Side-chain substitutions in a minibinder against phosphoribosyl-AMP cyclohydrolase

A phenylalanine on a helix, next to a strand available for backbone pairing, marked the binding site on phosphoribosyl-AMP cyclohydrolase from Actinomycetota. Nothing was measured: all structures and outcomes described here were computed.

Target sequence: MVYNADGLVPAIAQCVDTGDILMMAWMNAESLRMTFAEGRMVYYSRSRSELWRKGDTSGDRQFVREAYYDCDGDTLLFKVDQEGRGACHTGERSCFYRAFGEDE

Starting minibinder, 63 residues: GPREEIVVLPFRFIIIYEGENVTIYFENLDPSAKNSMMKIRAKRKDLEEILKIILGDDFKKLQ

Predicted complex (target, then binder):
Amino acid sequence: MVYNADGLVPAIAQCVDTGDILMMAWMNAESLRMTFAEGRMVYYSRSRSELWRKGDTSGDRQFVREAYYDCDGDTLLFKVDQEGRGACHTGERSCFYRAFGEDE
Amino acid sequence: GPREEIVVLPFRFIIIYEGENVTIYFENLDPSAKNSMMKIRAKRKDLEEILKIILGDDFKKLQ
Repeated sequence: MVYNADGLVPAIAQCVDTGDILMMAWMNAESLRMTFAEGRMVYYSRSRSELWRKGDTSGDRQFVREAYYDCDGDTLLFKVDQEGRGACHTGERSCFYRAFGEDE
Repeated sequence: GPREEIVVLPFRFIIIYEGENVTIYFENLDPSAKNSMMKIRAKRKDLEEILKIILGDDFKKLQ
């Protein structure tokens, strides 16, 4: 894996059943190892400088079915079973729900 | 394609070789583990790196 200068790699979570892109967040080497070991997404929170076990408090865990990396090895893709209401802290299924020009 | 099975507890791997690619099915055999199996798609040349990520220091047990 190709990590950036802060030891991080971007990771995309995609719903395995629908193909919807749910969110993108950052991982470090430890969060990646934990994700594989536990079978659920563990991200790295840049703002809190700590591991982020997605959904442990809210119940919105993301269970990994498939894992991929891109051609340069600097972006990860996880196809997940999204537990709970969705991936976004706003309550939306996906964090990508606002379109350019949506008020037009 | 050819297949290989590797066990380094608590993990079990089934590796399927498909030319320049591999598919890795692996599971955590610990009864407390929530998810029982995961599929990883990778290049064959990256297999060792992926096993090192999953196994950490236990990768040495494959030597």

That phenylalanine, target F36, lay against binder F26, M38, I40, I53 and I54. Alongside it, the binder's fourth strand formed backbone hydrogen bonds with target R65 and A67. Each round modified the parent sequence, meaning the best design up to that point.

Round 1. Changing A to Y at position 42 seemed to hurt predicted binding. On the binder's fourth strand, either side chain rested against target Y69, but with tyrosine, binder D46 lost its hydrogen bond to that residue. The larger ring may have disturbed a close fit, despite new contacts elsewhere.

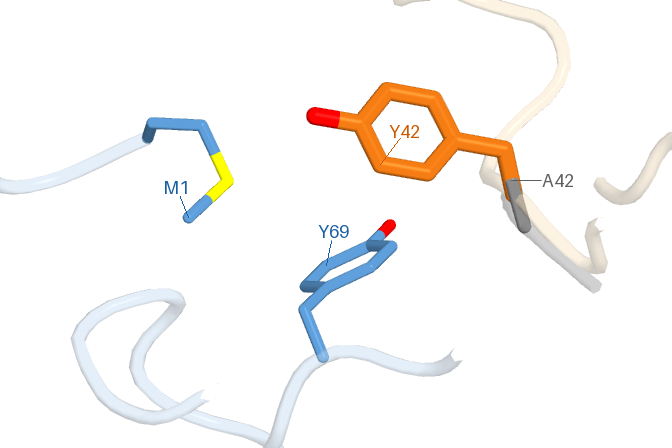
A to Y at position 42 near target M1 and Y69, with the old side chain gray, the new one orange and target residues blue. Only one of the repeated predictions is pictured each time, with dashes for its possible hydrogen bonds; the discussion ignores those that don't recur across predictions.

Round 2. Consider R to F at position 41, which helped predicted binding. This strand residue kept its backbone pairing with target A67 and its contact with Y68, and now also reached target E66. An aromatic ring probably covered this surface better than a flexible, charged chain. The substitution was carried forward.

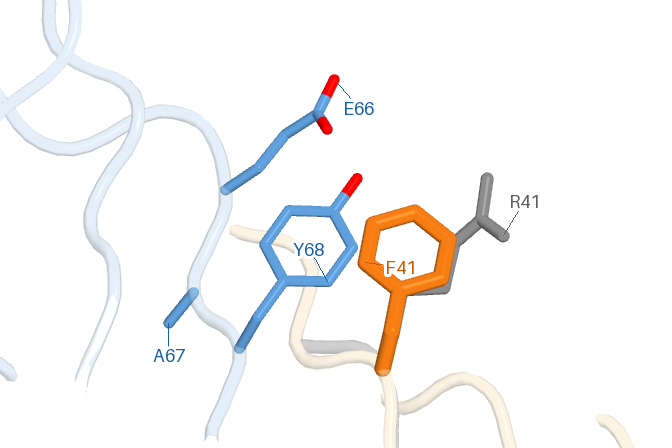
R to F at position 41, with target E66, A67 and Y68.

Round 3. The variant combining F to A at position 26 with A to F at position 42 was predicted to perform worse than the parent sequence. Position 26, on the third strand, lost contact with target F36, and binder N28 lost its hydrogen bond to target A37. Position 42 still met target Y69. Either substitution could have been responsible.

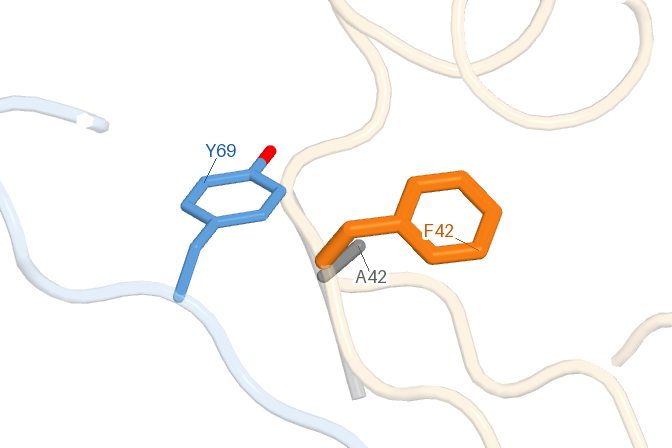
A to F at position 42, beside target Y69.

Round 4. The substitution of I to R at position 54 greatly reduced predicted affinity. Isoleucine had reached from the binder's helix to target F36, whereas the variant could not be placed reliably on the target. A charge was presumably costly in this nonpolar cluster.

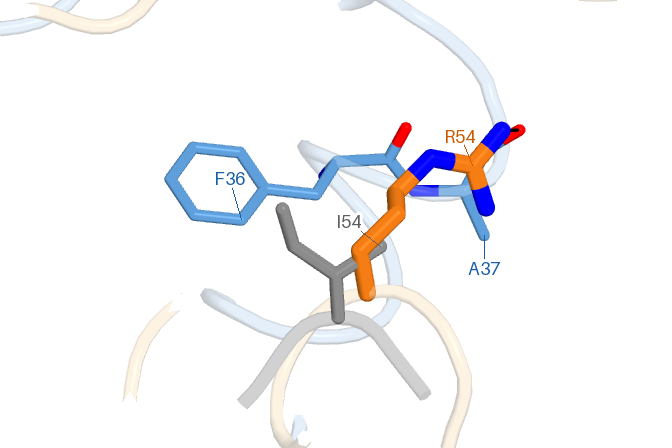
I to R at position 54, with target F36 and A37.

Round 5. For modelled binding, M to R at position 38 was detrimental. Arginine preserved this strand position's contacts with target G39 and V64 and added a hydrogen bond to the backbone of target F36. That bond may not have repaid the cost of drawing a charged group out of water.

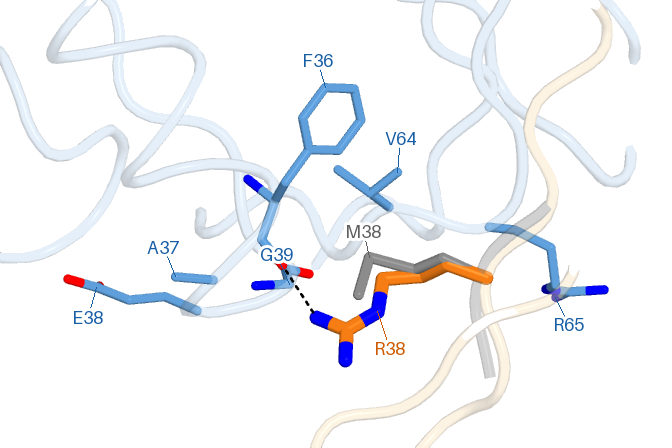
M to R at position 38, near target F36, G39 and V64.

Round 6. The next entry, M to S at position 37, was a large predicted improvement on the parent sequence. Both versions of this loop residue only grazed the target, but their neighbors' contacts changed. Binder N35 gained a backbone hydrogen bond to target R65, and binder M38 exchanged target G39 for F36 and R65. A small polar residue may have let the loop and strand settle more favorably. Serine was retained.

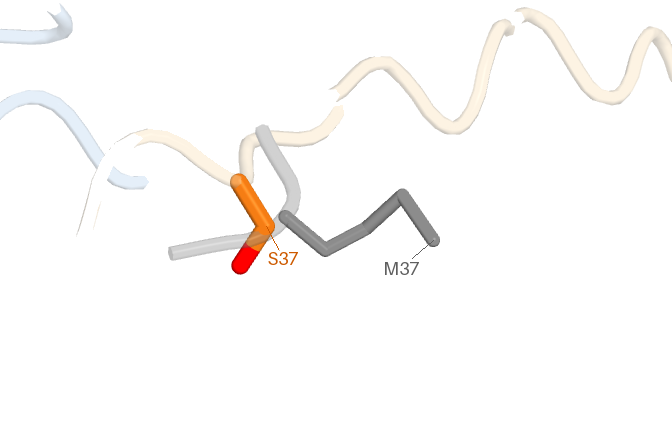
M to S at position 37, with no target residue near enough to be drawn.

Round 7. Changing I to A at position 40 seemed to hurt predicted binding severely. From the fourth strand, isoleucine had touched both target F36 and A67, while alanine only brushed A67. The truncation probably left a hollow, and a new salt bridge between binder K39 and target E66 did not compensate.

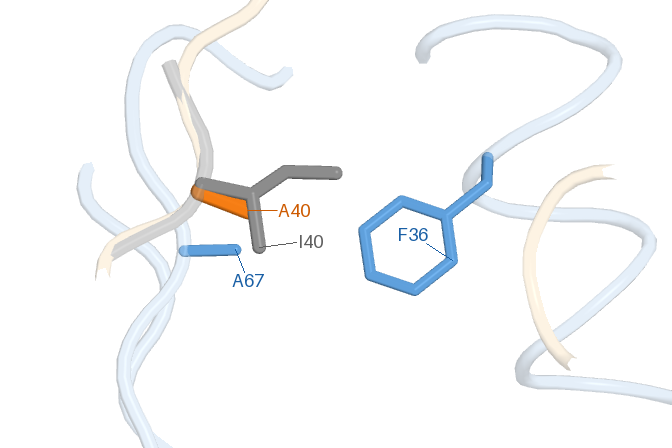
I to A at position 40, with target F36 and A67.

Round 8. Take I to W at position 54, which sharply weakened predicted binding. With the isoleucine beside target F36 replaced, no dependable bound arrangement emerged. Tryptophan is largely nonpolar, so its bulk was the likelier difficulty.

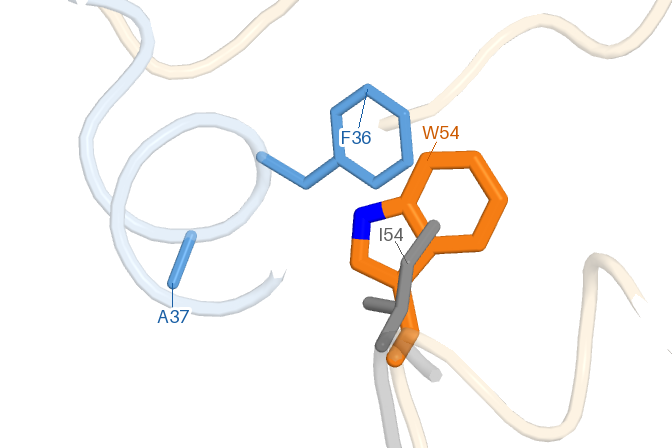
I to W at position 54, near target F36 and A37.

Round 9. Against the target, the variant with F to N at position 41 was predicted to perform far worse than the parent sequence. Asparagine kept the backbone pairing and added a hydrogen bond to target Y68, but lost contact with target E66. The bond from binder N35 to target R65 also disappeared. A broad ring apparently served better here than a polar group.

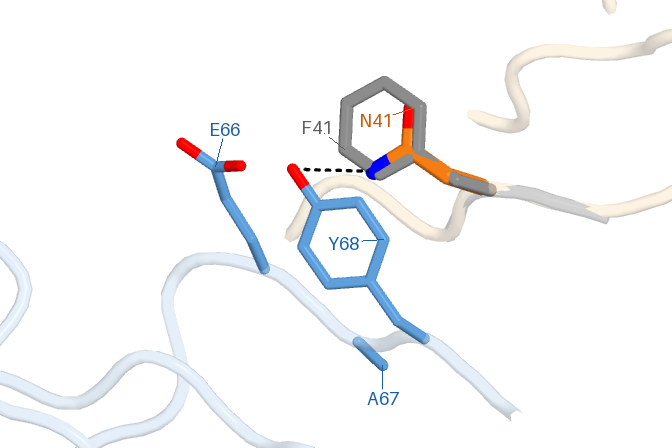
F to N at position 41, with target E66, A67 and Y68.

Round 10. The substitutions M to Q at position 38 and F to R at position 41 greatly reduced computed affinity. Glutamine bonded to the backbone of target F36 but lost target R65, while arginine gave up target E66. Binder N35 and I40 also lost contacts. The result agreed with earlier preferences for nonpolar residues at both positions, although the cost could not be divided between them.

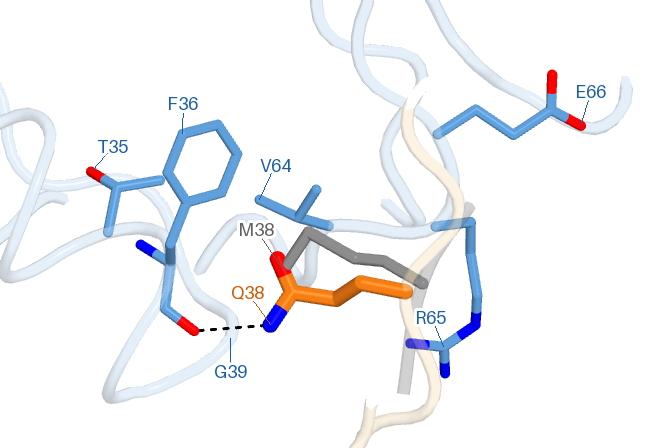
M to Q at position 38, near target F36, V64 and R65.

Round 11. For predicted binding, I to L at position 40 together with A to K at position 42 was highly detrimental. The original strand residues had contacted target F36, A67 and Y69, but the variant yielded no trustworthy complex. Altered branching, added charge or both may have spoiled the fit.

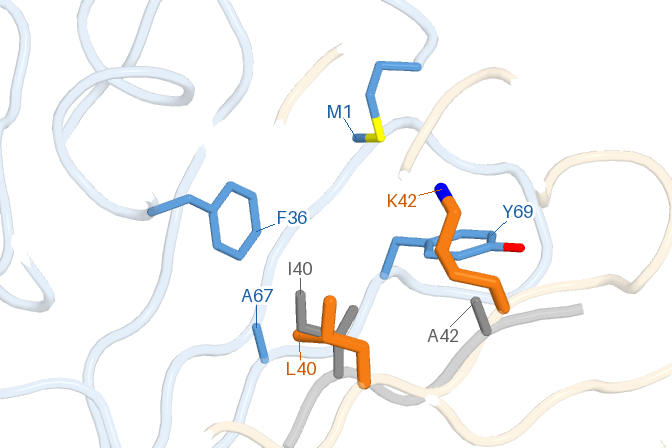
I to L at position 40 and A to K at position 42, with target M1, F36, A67 and Y69.

Round 12. The entry pairing F to V at position 11 with I to Y at position 54 was a large predicted regression. Valine, on the second strand, no longer held the contact with target A37. Tyrosine still met target F36, but binder N35 lost its bond to target R65. Lost coverage and crowding were both plausible causes.

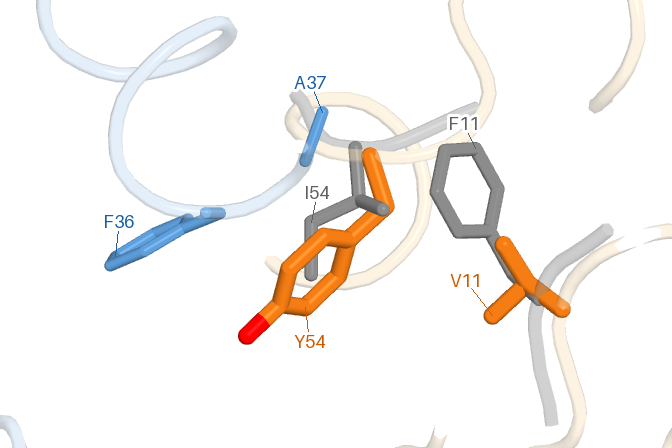
I to Y at position 54 and F to V at position 11, with target F36 and A37.

Round 13. Changing N to D at position 35 and D to Y at position 46 seemed to hurt modelled binding badly. In the loop, aspartate traded a backbone hydrogen bond for a salt bridge with target R65. On the helix, tyrosine touched target Y69 without the former hydrogen bond, and binder A42 and K43 also lost their hold on Y69. These losses may have outweighed the new charge pair.

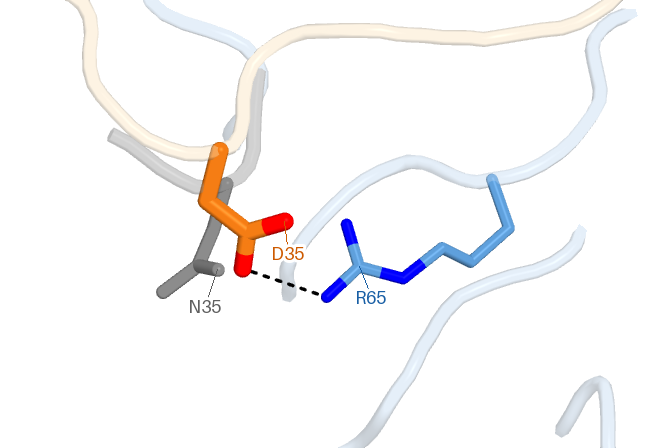
N to D at position 35, beside target R65.

Round 14. Consider A to V at position 33 with K to D at position 34, which together helped predicted binding. Alanine had only skimmed target A37, whereas valine lay against target E38. Lysine had made no lasting contact, and aspartate scarcely reached target E38 and F63. The added nonpolar surface or a change in loop shape could have contributed, but neither substitution was tested alone. Both entered the parent sequence.

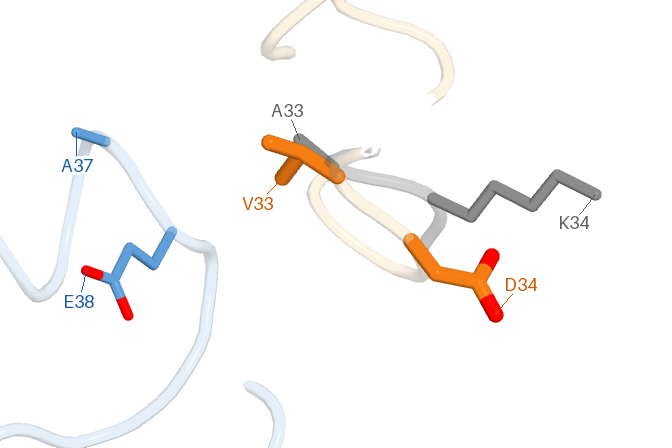
A to V at position 33 and K to D at position 34, with target A37 and E38.

Round 15. Against the target, the variant with N to L at position 28 performed far worse than the parent sequence in the prediction. Leucine touched target A37 and E38 from the third strand but could not reproduce asparagine's hydrogen bond to the A37 backbone. Binder N35 also lost its bond to target R65. Position 28 appeared to need a polar partner for the target backbone.

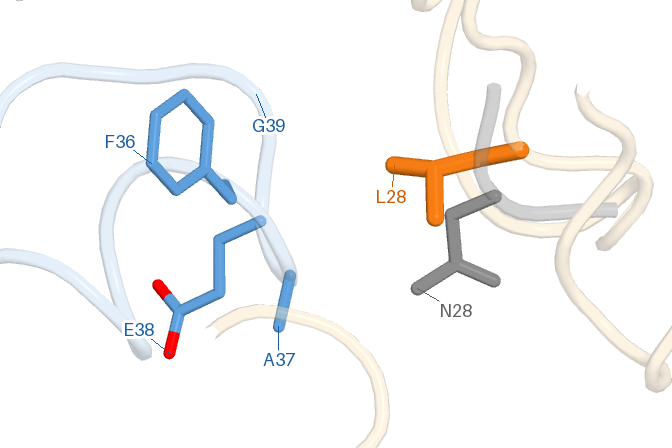
N to L at position 28, with target F36, A37, E38 and G39.

Round 16. The substitution of F to Y at position 26 strongly reduced predicted affinity. The ring stayed against target F36 and gained a hydrogen bond to its backbone, while binder N35 switched from target R65 to G39 and V64. Accommodating the hydroxyl may have displaced the loop from a better arrangement.

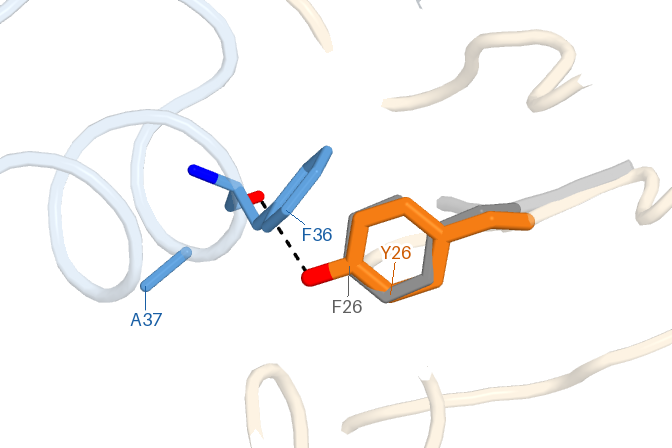
F to Y at position 26, with target F36 and A37.

Round 17. For predicted binding, I to L at position 54 was detrimental. Both isomers touched target F36, so the contacts did not explain the difference. Leucine cost less than arginine or tryptophan had, suggesting a preference for an aliphatic residue of this size, and particularly for isoleucine's shape.

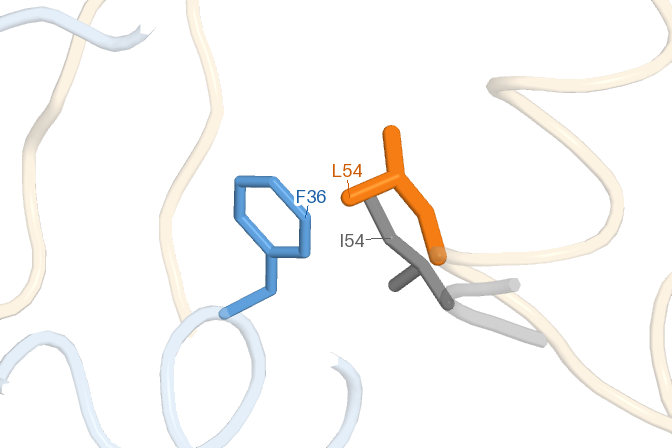
I to L at position 54, beside target F36.

The best design was the one from round 14, which was predicted to bind far better than the start. It carried A to V at position 33, K to D at position 34, M to S at position 37 and R to F at position 41.

Final sequence: GPREEIVVLPFRFIIIYEGENVTIYFENLDPSVDNSSMKIFAKRKDLEEILKIILGDDFKKLQ

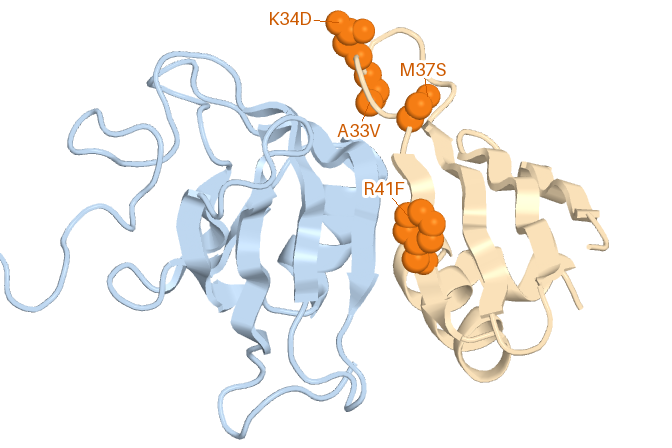
The final complex, with the target pale blue, the binder pale orange and side chains that differ from the start as orange spheres.

Overall, the predictions favored a closely fitted nonpolar enclosure for target F36, built from binder F26, M38, I40, I53 and I54, with binder F11 covering the adjacent target A37. Along the target strand, they favored backbone pairing through binder K39 and F41, an aromatic ring at position 41 against target E66 and Y68, and a small residue at position 42, where binder K43 and D46 hydrogen-bonded to target Y69. The preferred binder also had asparagine at position 28 to engage the target backbone, serine at loop position 37, and valine and aspartate together at positions 33 and 34. The changes to avoid were added charge, bulk or cavities around target F36, and new hydrogen bonds obtained at the expense of the existing fit.